# Fitting a minibinder to a DUF465 protein

A histidine in a short loop between helices marks this site on a DUF465 domain-containing protein from a Deltaproteobacteria bacterium. Beside it, a helix presents a serine and small alanines, followed by glutamates. The binder is a helical protein of 91 residues.

The target, possibly one domain of the full protein: MGTKQAREGDGVNEATQHRVEELRGEIARKHKELDDLLLRSETLHPSAYAALRGELEEEIEKRQAELQSLTAVAG

The starting binder: PSLKEIFEMIAAIGKAALEIAEPEHESIVRQIILVAEVPAKNDNATLYKVGLLRDVADDYFLRIKNNMRPEDIRYQGELNSLFDELERQLA

Predicted complex (target, then binder):
């Protein structure tokens, strides 16, 4: 739950915590977009679906990498 | 031209094709436009997406194969030239 602990510098840790929550929210929204895309996928050409899915997965991967970098520094 | 400019040209051709597309083909033509407007992160991902976009366009032109008008032939040729240029730049 809210187990992350600030280590140093209150302002830096507050900005990092804010960014972490932004990333988690963005990732959750991108996952919902993937779910919606899957529901619509039968109306799409398979290659169009693959291109659109690939973009969402790349956007998720970028945000997960940033999230990991922010939480690894904390850990 | 830049990769961005080439994708913009592809989208513009898709929009022109949409203006003359039969109703039953409007969805697949819109998908050409939609995929052309998806940004790509790096050269390898872009090359993969060019292949996917070519697949969608090829399917559209296959569907209209027996009813192609001069405009359709021109759009097909222009799209294929742009796909070829993307592949050359990204190879």
């Amino acid at each position: 739950m809210g187990t992350k602990q600030a280590r140093e510098g209150d302002g830096v840790n507050e900005a990092t915590q804010h960014r972490v929550e932004e990333l988690r929210g963005e990732i959750a929204r991108k996952h919902k977009e993937l779910d919606d895309l899957l529901l619509r996928s039968e109306t799409l050409h398979p290659s169009a679906y693959a291109a659109l899915r690939g973009e969402l997965e790349e956007e998720i991967e970028k945000r997960q990498a940033e999230l990991q970098s922010l939480t690894a520094v904390a850990g | 031209p830049s990769l961005k400019e080439i994708f913009e040209m592809i989208a513009a051709i898709g929009k022109a094709a949409l203006e003359i597309a039969e109703p039953e083909h409007e969805s697949i033509v819109r998908q050409i436009i939609l995929v052309a407007e998806v940004p790509a992160k790096n050269d390898n991902a872009t090359l993969y997406k060019v292949g996917l976009l070519r697949d969608v366009a090829d399917d559209y032109f296959l569907r209209i194969k027996n009813n192609m008008r001069p405009e359709d032939i021109r759009y097909q040729g222009e799209l294929n030239s742009l796909f070829d240029e993307l592949e050359r730049q990204l190879a």

All structures and binding effects here are computed, and none is measured. Each mutant is made from, and compared with, the current lead, initially the starting binder.

## Mutant 1

Do valine 35 to tryptophan, valine 56 to phenylalanine and aspartate 59 to tyrosine together strengthen binding?

Prediction: No, binding is far weaker, and no reliable complex emerges. In the lead, Val35 lies against the target's Ala48 and Ala51, Val56 against its His45, Ser47 and Ala48, and Asp59 hydrogen-bonds to its His45. Aromatic rings may crowd this close fit, though no single mutation can be blamed.

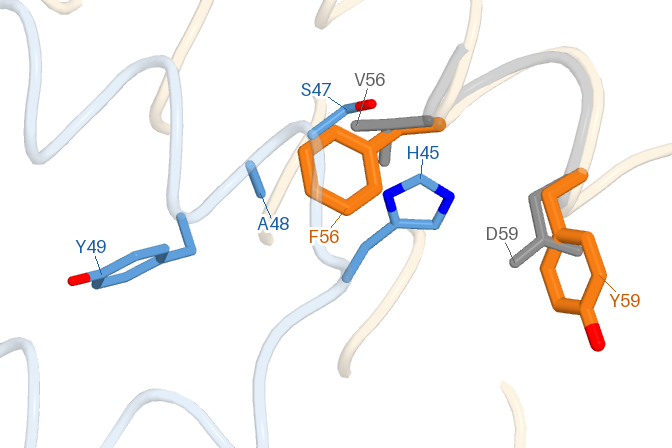
Valine 56 to phenylalanine and aspartate 59 to tyrosine, overlaid on the lead's pose near target His45, Ser47 and Ala48, with old side chains gray, new ones orange and target residues blue. In every panel, a dashed line is a polar contact in that particular model; some don't hold up in repeat predictions, and the text doesn't count them.

## Mutant 2

True or false: valine 56 to leucine loosens binding.

Prediction: True, by a wide margin, and the binder's placement becomes uncertain. Leucine is hydrophobic like valine, but branches one carbon farther from the backbone. That shape probably suits the space beside the target's His45, Ser47 and Ala48 poorly.

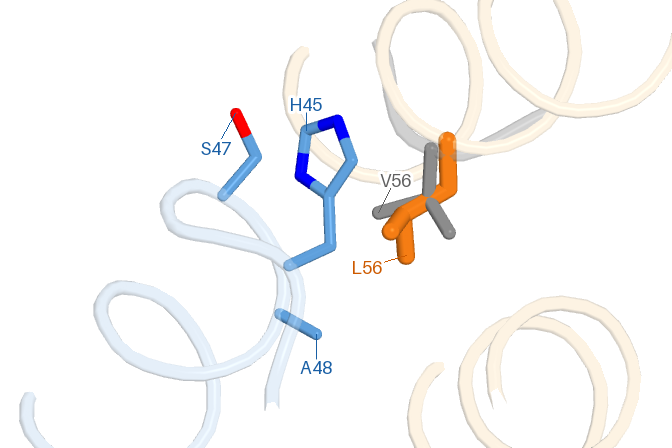
Valine 56 to leucine, overlaid on the lead's pose beside target His45, Ser47 and Ala48.

## Mutant 3

Only mutants that improve binding are worth making. Does one combining glutamine 31 to isoleucine, lysine 41 to arginine and leucine 52 to glutamine qualify?

Prediction: It doesn't; binding drops sharply, with no dependable pose. The lead's Gln31 touches the target's Leu44 and Ala48 and hydrogen-bonds to its His45 backbone, which isoleucine's side chain cannot do. The binder's Leu52 covers target Ser47, Ala50 and Ala51, a surface that may disfavor polar glutamine. Arginine preserves the charge of Lys41, which meets target Glu58 and Lys62. The effects cannot be separated here.

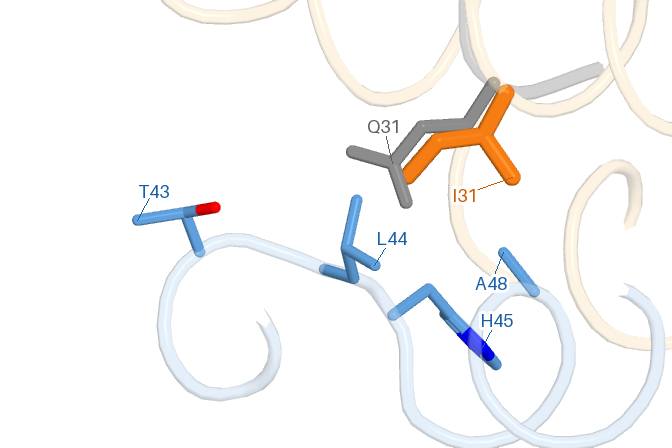
Glutamine 31 to isoleucine, overlaid on the lead's pose near target Leu44, His45 and Ala48.

## Mutant 4

Does valine 56 to histidine hold the target more firmly?

Prediction: No, much less firmly, and the complex cannot be modelled with confidence. A flat, polar ring replaces the compact group nestled against the target's His45, Ser47 and Ala48. As with leucine, shape is a likely problem, and burying polar atoms may add to it.

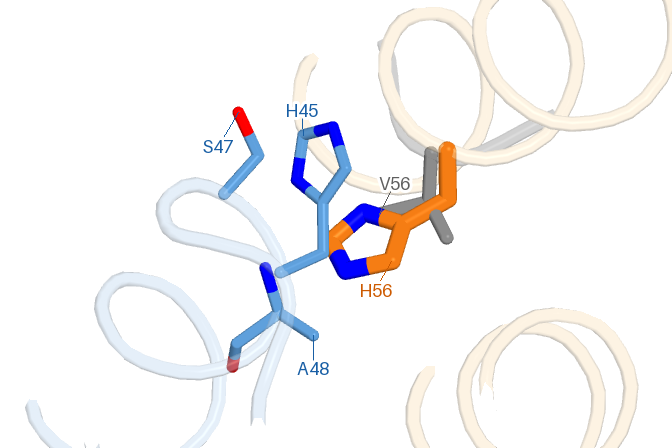
Valine 56 to histidine, overlaid on the lead's pose beside target His45, Ser47 and Ala48.

## Mutant 5

True or false: alanine 16 to lysine weakens binding.

Prediction: False; binding is tighter, and this mutant becomes the current lead. Position 16, in the binder's first helix, makes no lasting contact with the target as either residue, so contacts do not explain the gain.

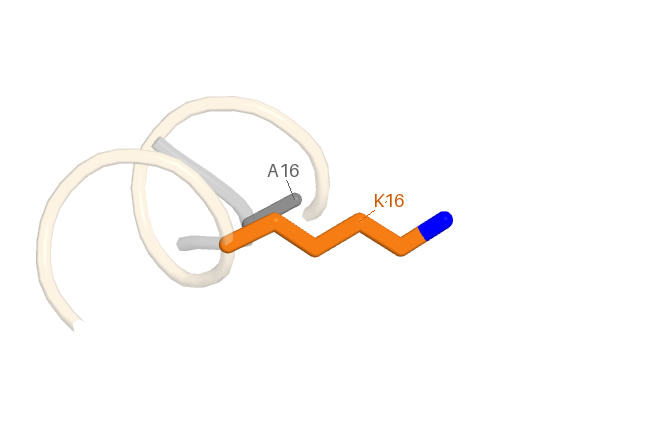
Alanine 16 to lysine, with no target residue near enough to draw.

## Mutant 6

If only better binding earns a place, do proline 1 to methionine, valine 38 to threonine and isoleucine 73 to valine together earn one?

Prediction: They don't; binding falls steeply, and the docking is unreliable. Of the original residues, only Val38 steadily touches the target, at its Leu52 and Glu55. Threonine has a similar shape but swaps a methyl for a hydroxyl. The loss could also arise indirectly, from the binder's first residue or from Ile73 in its fourth helix.

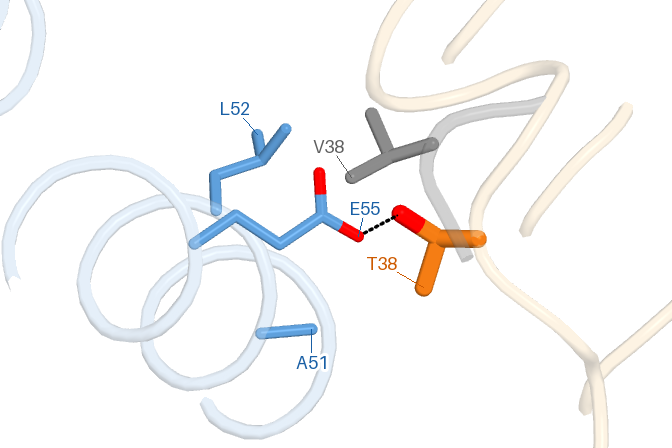
Valine 38 to threonine near target Ala51, Leu52 and Glu55.

## Mutant 7

Does tyrosine 48 to glutamate give a firmer grip?

Prediction: No, a far weaker one, with no trustworthy pose. The binder's Tyr48, in its third helix, has no steady target contact, so no lost contact explains this. The ring may support the binder's own fold, or the new negative charge may be unwelcome near an acidic target.

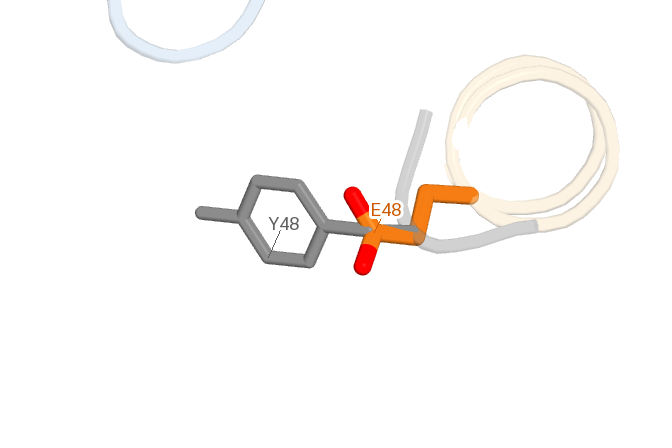
Tyrosine 48 to glutamate, with no target residue within drawing range.

## Mutant 8

True or false: combining valine 38 to threonine, proline 39 to tyrosine and serine 81 to arginine loosens binding.

Prediction: False; binding is far tighter, and all three mutations pass into the current lead. Pro39 makes no steady target contact, whereas Tyr39 lies against the target's Ala51 and Glu55. Removing proline may also steady the binder's second helix. Thr38 keeps valine's contact with target Glu55 but loses target Leu52, and position 81 stays off the interface. Tyrosine is a plausible source of the gain, though it is not tested alone. Threonine 38, also present in mutant 6, is evidently tolerable in this company.

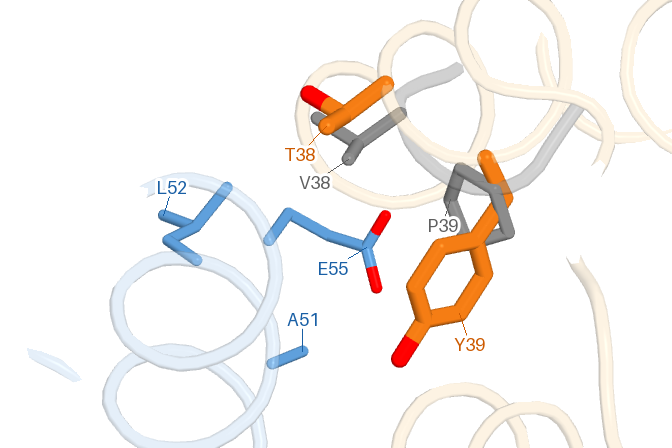
Valine 38 to threonine and proline 39 to tyrosine beside target Ala51, Leu52 and Glu55.

## Mutant 9

The budget covers only gains in binding. Does a mutant with leucine 52 to valine, aspartate 59 to glutamate and arginine 63 to tyrosine qualify?

Prediction: It doesn't; binding goes down greatly. The shorter Val52 still touches the target's Ser47 and Ala51 but no longer reaches its Ala50. Glu59 touches target His45 without aspartate's hydrogen bond, and Tyr63 loses arginine's faint contact with that histidine. The binder's Asp55 also loses its hydrogen bond to Ser47, and Val56 its contact with His45. The third helix seems less well seated overall.

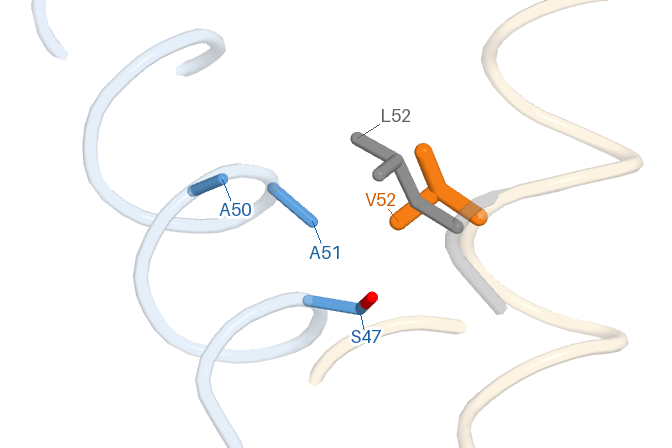
Leucine 52 to valine facing target Ser47, Ala50 and Ala51.

## Mutant 10

Do histidine 25 to asparagine, valine 56 to isoleucine and arginine 69 to lysine together tighten the hold?

Prediction: No, it is about as firm, and the lead stands. Positions 25 and 69 remain off the interface. Ile56 keeps valine's contacts with the target's His45, Ser47 and Ala48. Unlike leucine, isoleucine branches at the first side-chain carbon, as valine does. This suggests that branching matters more than size alone, although the lead has changed since leucine was tried.

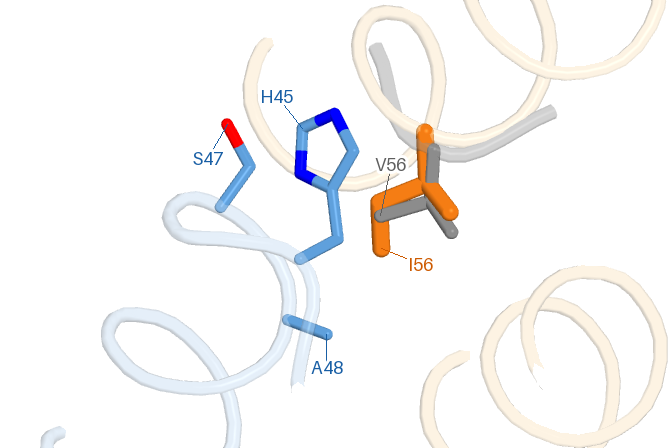
Valine 56 to isoleucine beside target His45, Ser47 and Ala48.

## Mutant 11

True or false: arginine 63 to glutamine weakens binding.

Prediction: False; binding is roughly equal, and the lead is unchanged. Arg63 only grazes the target's His45, and the shorter, neutral glutamine makes no steady contact. Neither that touch nor the charge appears to contribute much.

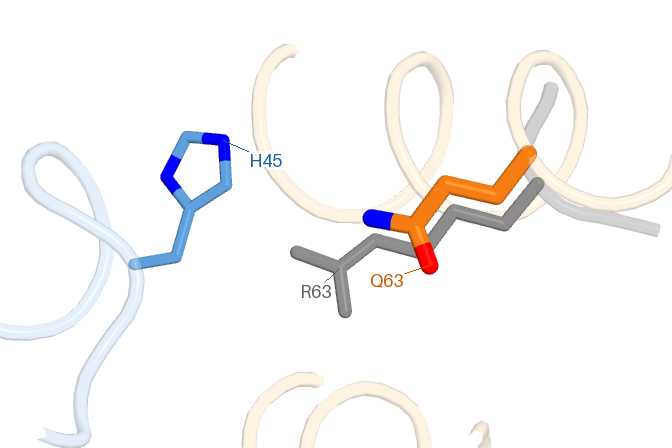
Arginine 63 to glutamine near target His45.

## Mutant 12

Does lysine 49 to aspartate meet the requirement of improved binding?

Prediction: It doesn't; binding is far weaker. In the current lead, Lys49 rests against the target's Glu55 and forms salt bridges with its Glu55 and Glu58. Aspartate removes these and puts a negative charge close to Glu55, while the binder's Tyr39 loses touch with target Ala51. Turning attraction into repulsion is the likely cause.

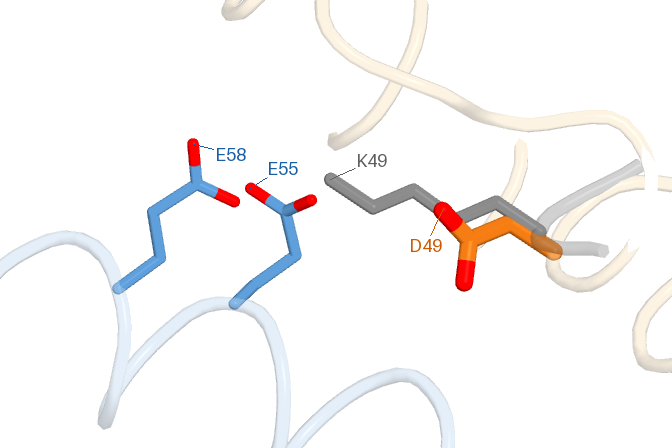
Lysine 49 to aspartate near target Glu55 and Glu58.

## Mutant 13

Is the target held more firmly with lysine 41 to aspartate, valine 56 to isoleucine and aspartate 59 to glutamate?

Prediction: No, about as firmly, so the lead stays. Lys41 no longer has a steady target contact in this lead, nor does Asp41, which may explain why this charge reversal is tolerated. Ile56 touches the target's Ser47 and Ala48 but not its His45. Glu59 again touches His45 without the hydrogen bond. That bond looks dispensable, so glutamate 59 alone probably does not explain mutant 9.

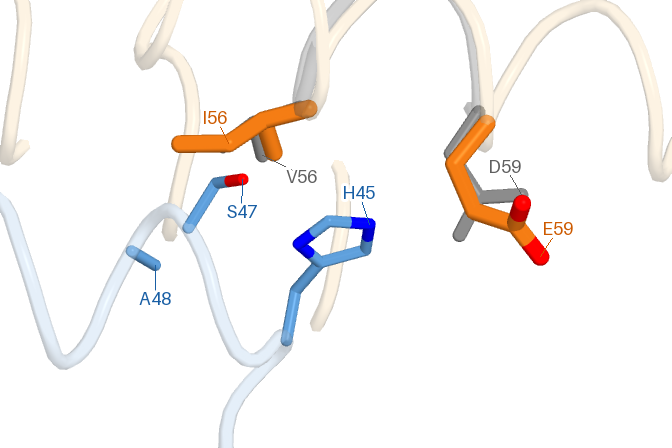
Valine 56 to isoleucine and aspartate 59 to glutamate beside target His45, Ser47 and Ala48.

## Mutant 14

True or false: glutamine 31 to tryptophan, tyrosine 39 to tryptophan and aspartate 55 to serine together loosen binding.

Prediction: True, severely, and no convincing complex forms. Tryptophan is much bulkier than Gln31, which hydrogen-bonds to the target's His45 backbone, and broader than Tyr39 against target Ala51 and Glu55. Serine shortens the binder's Asp55, the hydrogen-bond partner of target Ser47. Crowding is plausible, but each mutation's share is unknown.

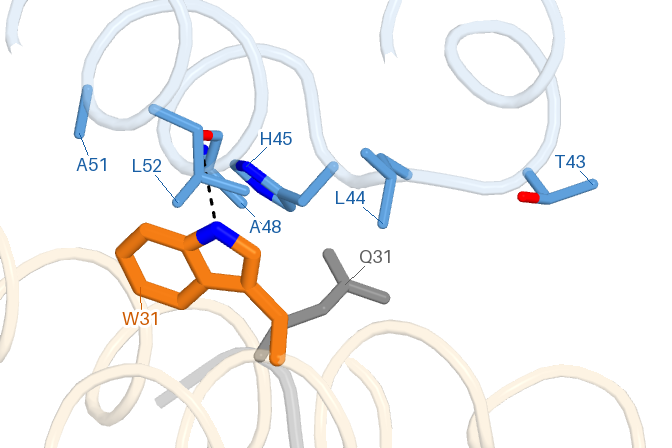
Glutamine 31 to tryptophan near target Leu44, His45 and Ala48.

## Mutant 15

With room only for stronger binders, does a mutant carrying valine 35 to isoleucine, tyrosine 39 to methionine and leucine 52 to phenylalanine make the cut?

Prediction: It doesn't; binding declines heavily, and the pose is uncertain. The lead's Val35, Tyr39 and Leu52 all converge on the target's Ala51. The replacements are hydrophobic, but two add bulk and methionine gives up a rigid ring. Greasiness alone seems insufficient on this closely fitted surface.

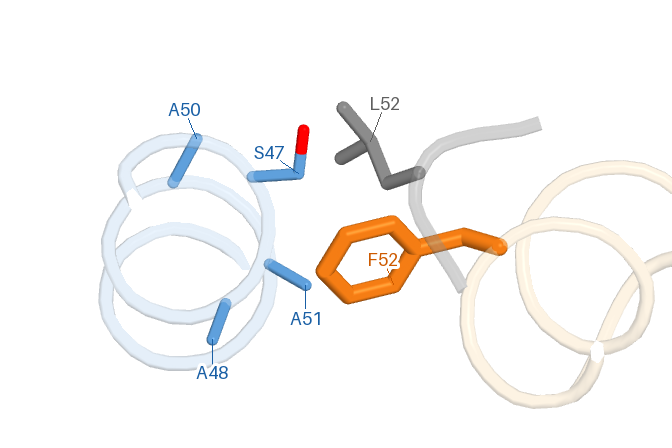
Leucine 52 to phenylalanine facing target Ser47, Ala48, Ala50 and Ala51.

## Mutant 16

Do asparagine 42 to tyrosine, leucine 52 to isoleucine and aspartate 55 to serine together make binding firmer?

Prediction: No, it is much weaker. Tyr42 touches the target's Glu55 and Glu59 but lacks asparagine's hydrogen bonds to them. Ile52, like valine there, misses target Ala50. The binder's Ser55 retains the hydrogen bond to target Ser47, and Thr38 gains contact with target Leu52. The lost bonds and shorter reach are the likeliest costs, though neither is isolated.

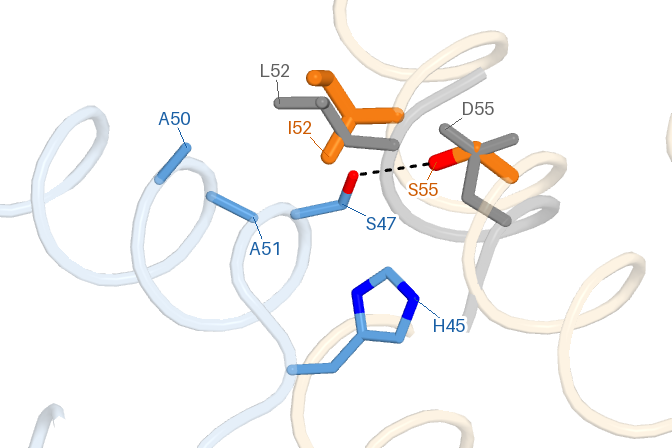
Leucine 52 to isoleucine and aspartate 55 to serine near target Ser47, Ala50 and Ala51.

## Mutant 17

True or false: leucine 34 to glutamine weakens binding.

Prediction: False; binding is about equal, and the lead is kept. Gln34 touches the target's Leu52 as leucine does, so this position seems to accept a polar side chain. The binder's Asp59 loses its hydrogen bond to target His45, again suggesting that bond is optional.

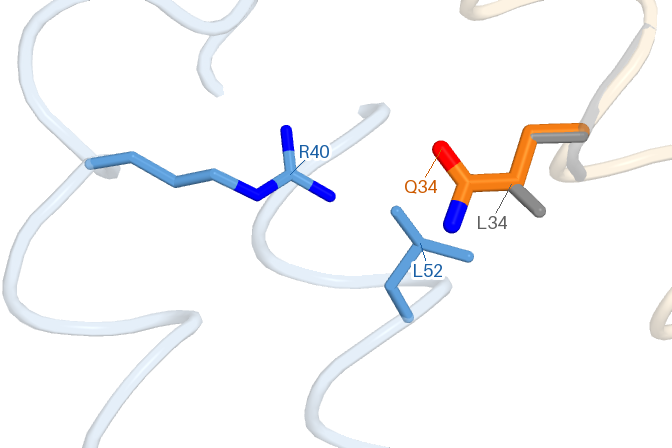
Leucine 34 to glutamine near target Arg40 and Leu52.

## Mutant 18

If improved binding is the price of entry, does glutamine 31 to isoleucine get in?

Prediction: It doesn't; binding plunges, and the binder finds no secure pose. Tested alone, this mutation from mutant 3 is enough for a large loss. Gln31 lies along the target's Leu44 and Ala48 while hydrogen-bonding to its His45 backbone. Isoleucine probably fails because it lacks both the reach and the amide.

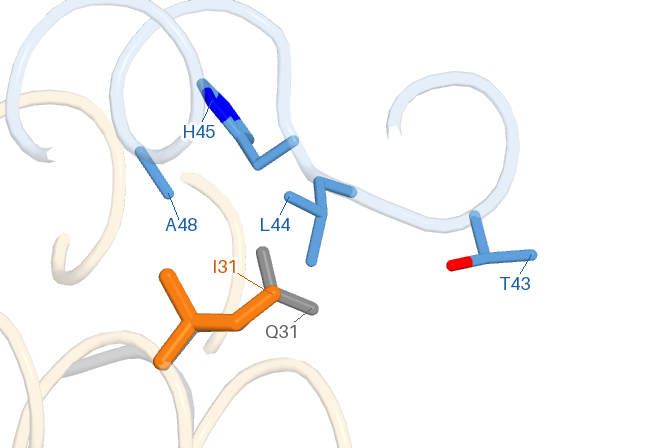
Glutamine 31 to isoleucine, overlaid on the lead's pose beside target Leu44, His45 and Ala48.

## What this target wants

The best design is mutant 8, predicted to bind far better than the starting binder, with a confidently modelled interface. It carries alanine 16 to lysine, valine 38 to threonine, proline 39 to tyrosine and serine 81 to arginine.

Its sequence: PSLKEIFEMIAAIGKKALEIAEPEHESIVRQIILVAETYAKNDNATLYKVGLLRDVADDYFLRIKNNMRPEDIRYQGELNRLFDELERQLA

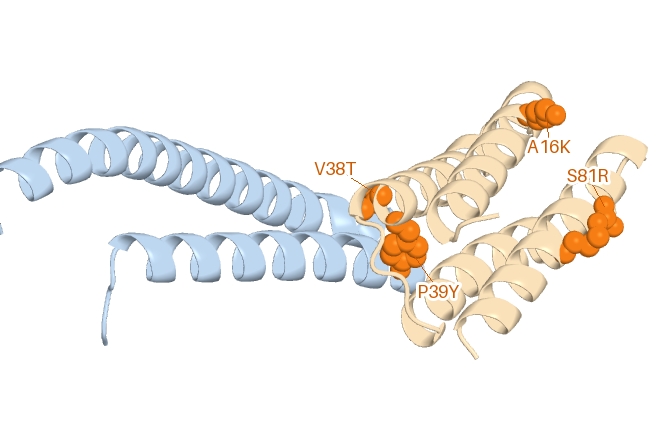
The final complex, with the target pale blue, the binder pale orange and side chains that differ from the start as orange spheres.

At the target's His45 loop, the predictions favor the binder's Gln31 for its backbone hydrogen bond, and valine or isoleucine at position 56. The binder's Asp55 hydrogen-bonds to target Ser47, while position 59 tolerates aspartate or glutamate against His45.

Over the target's alanines, they favor the close fit of Val35, Tyr39 and Leu52, although these positions are only ever changed alongside others. At the target's Glu55, Glu58 and Glu59, they favor the positive charge of Lys49 and the hydrogen-bonding amides of Asn42 and Asn44, the latter untested. Binder positions 34, 41 and 63 appear forgiving.

The predictions argue against isoleucine at binder position 31, leucine or histidine at 56, and acidic residues at 48 or 49. More tentatively, they discourage extra bulk where the binder already fits snugly.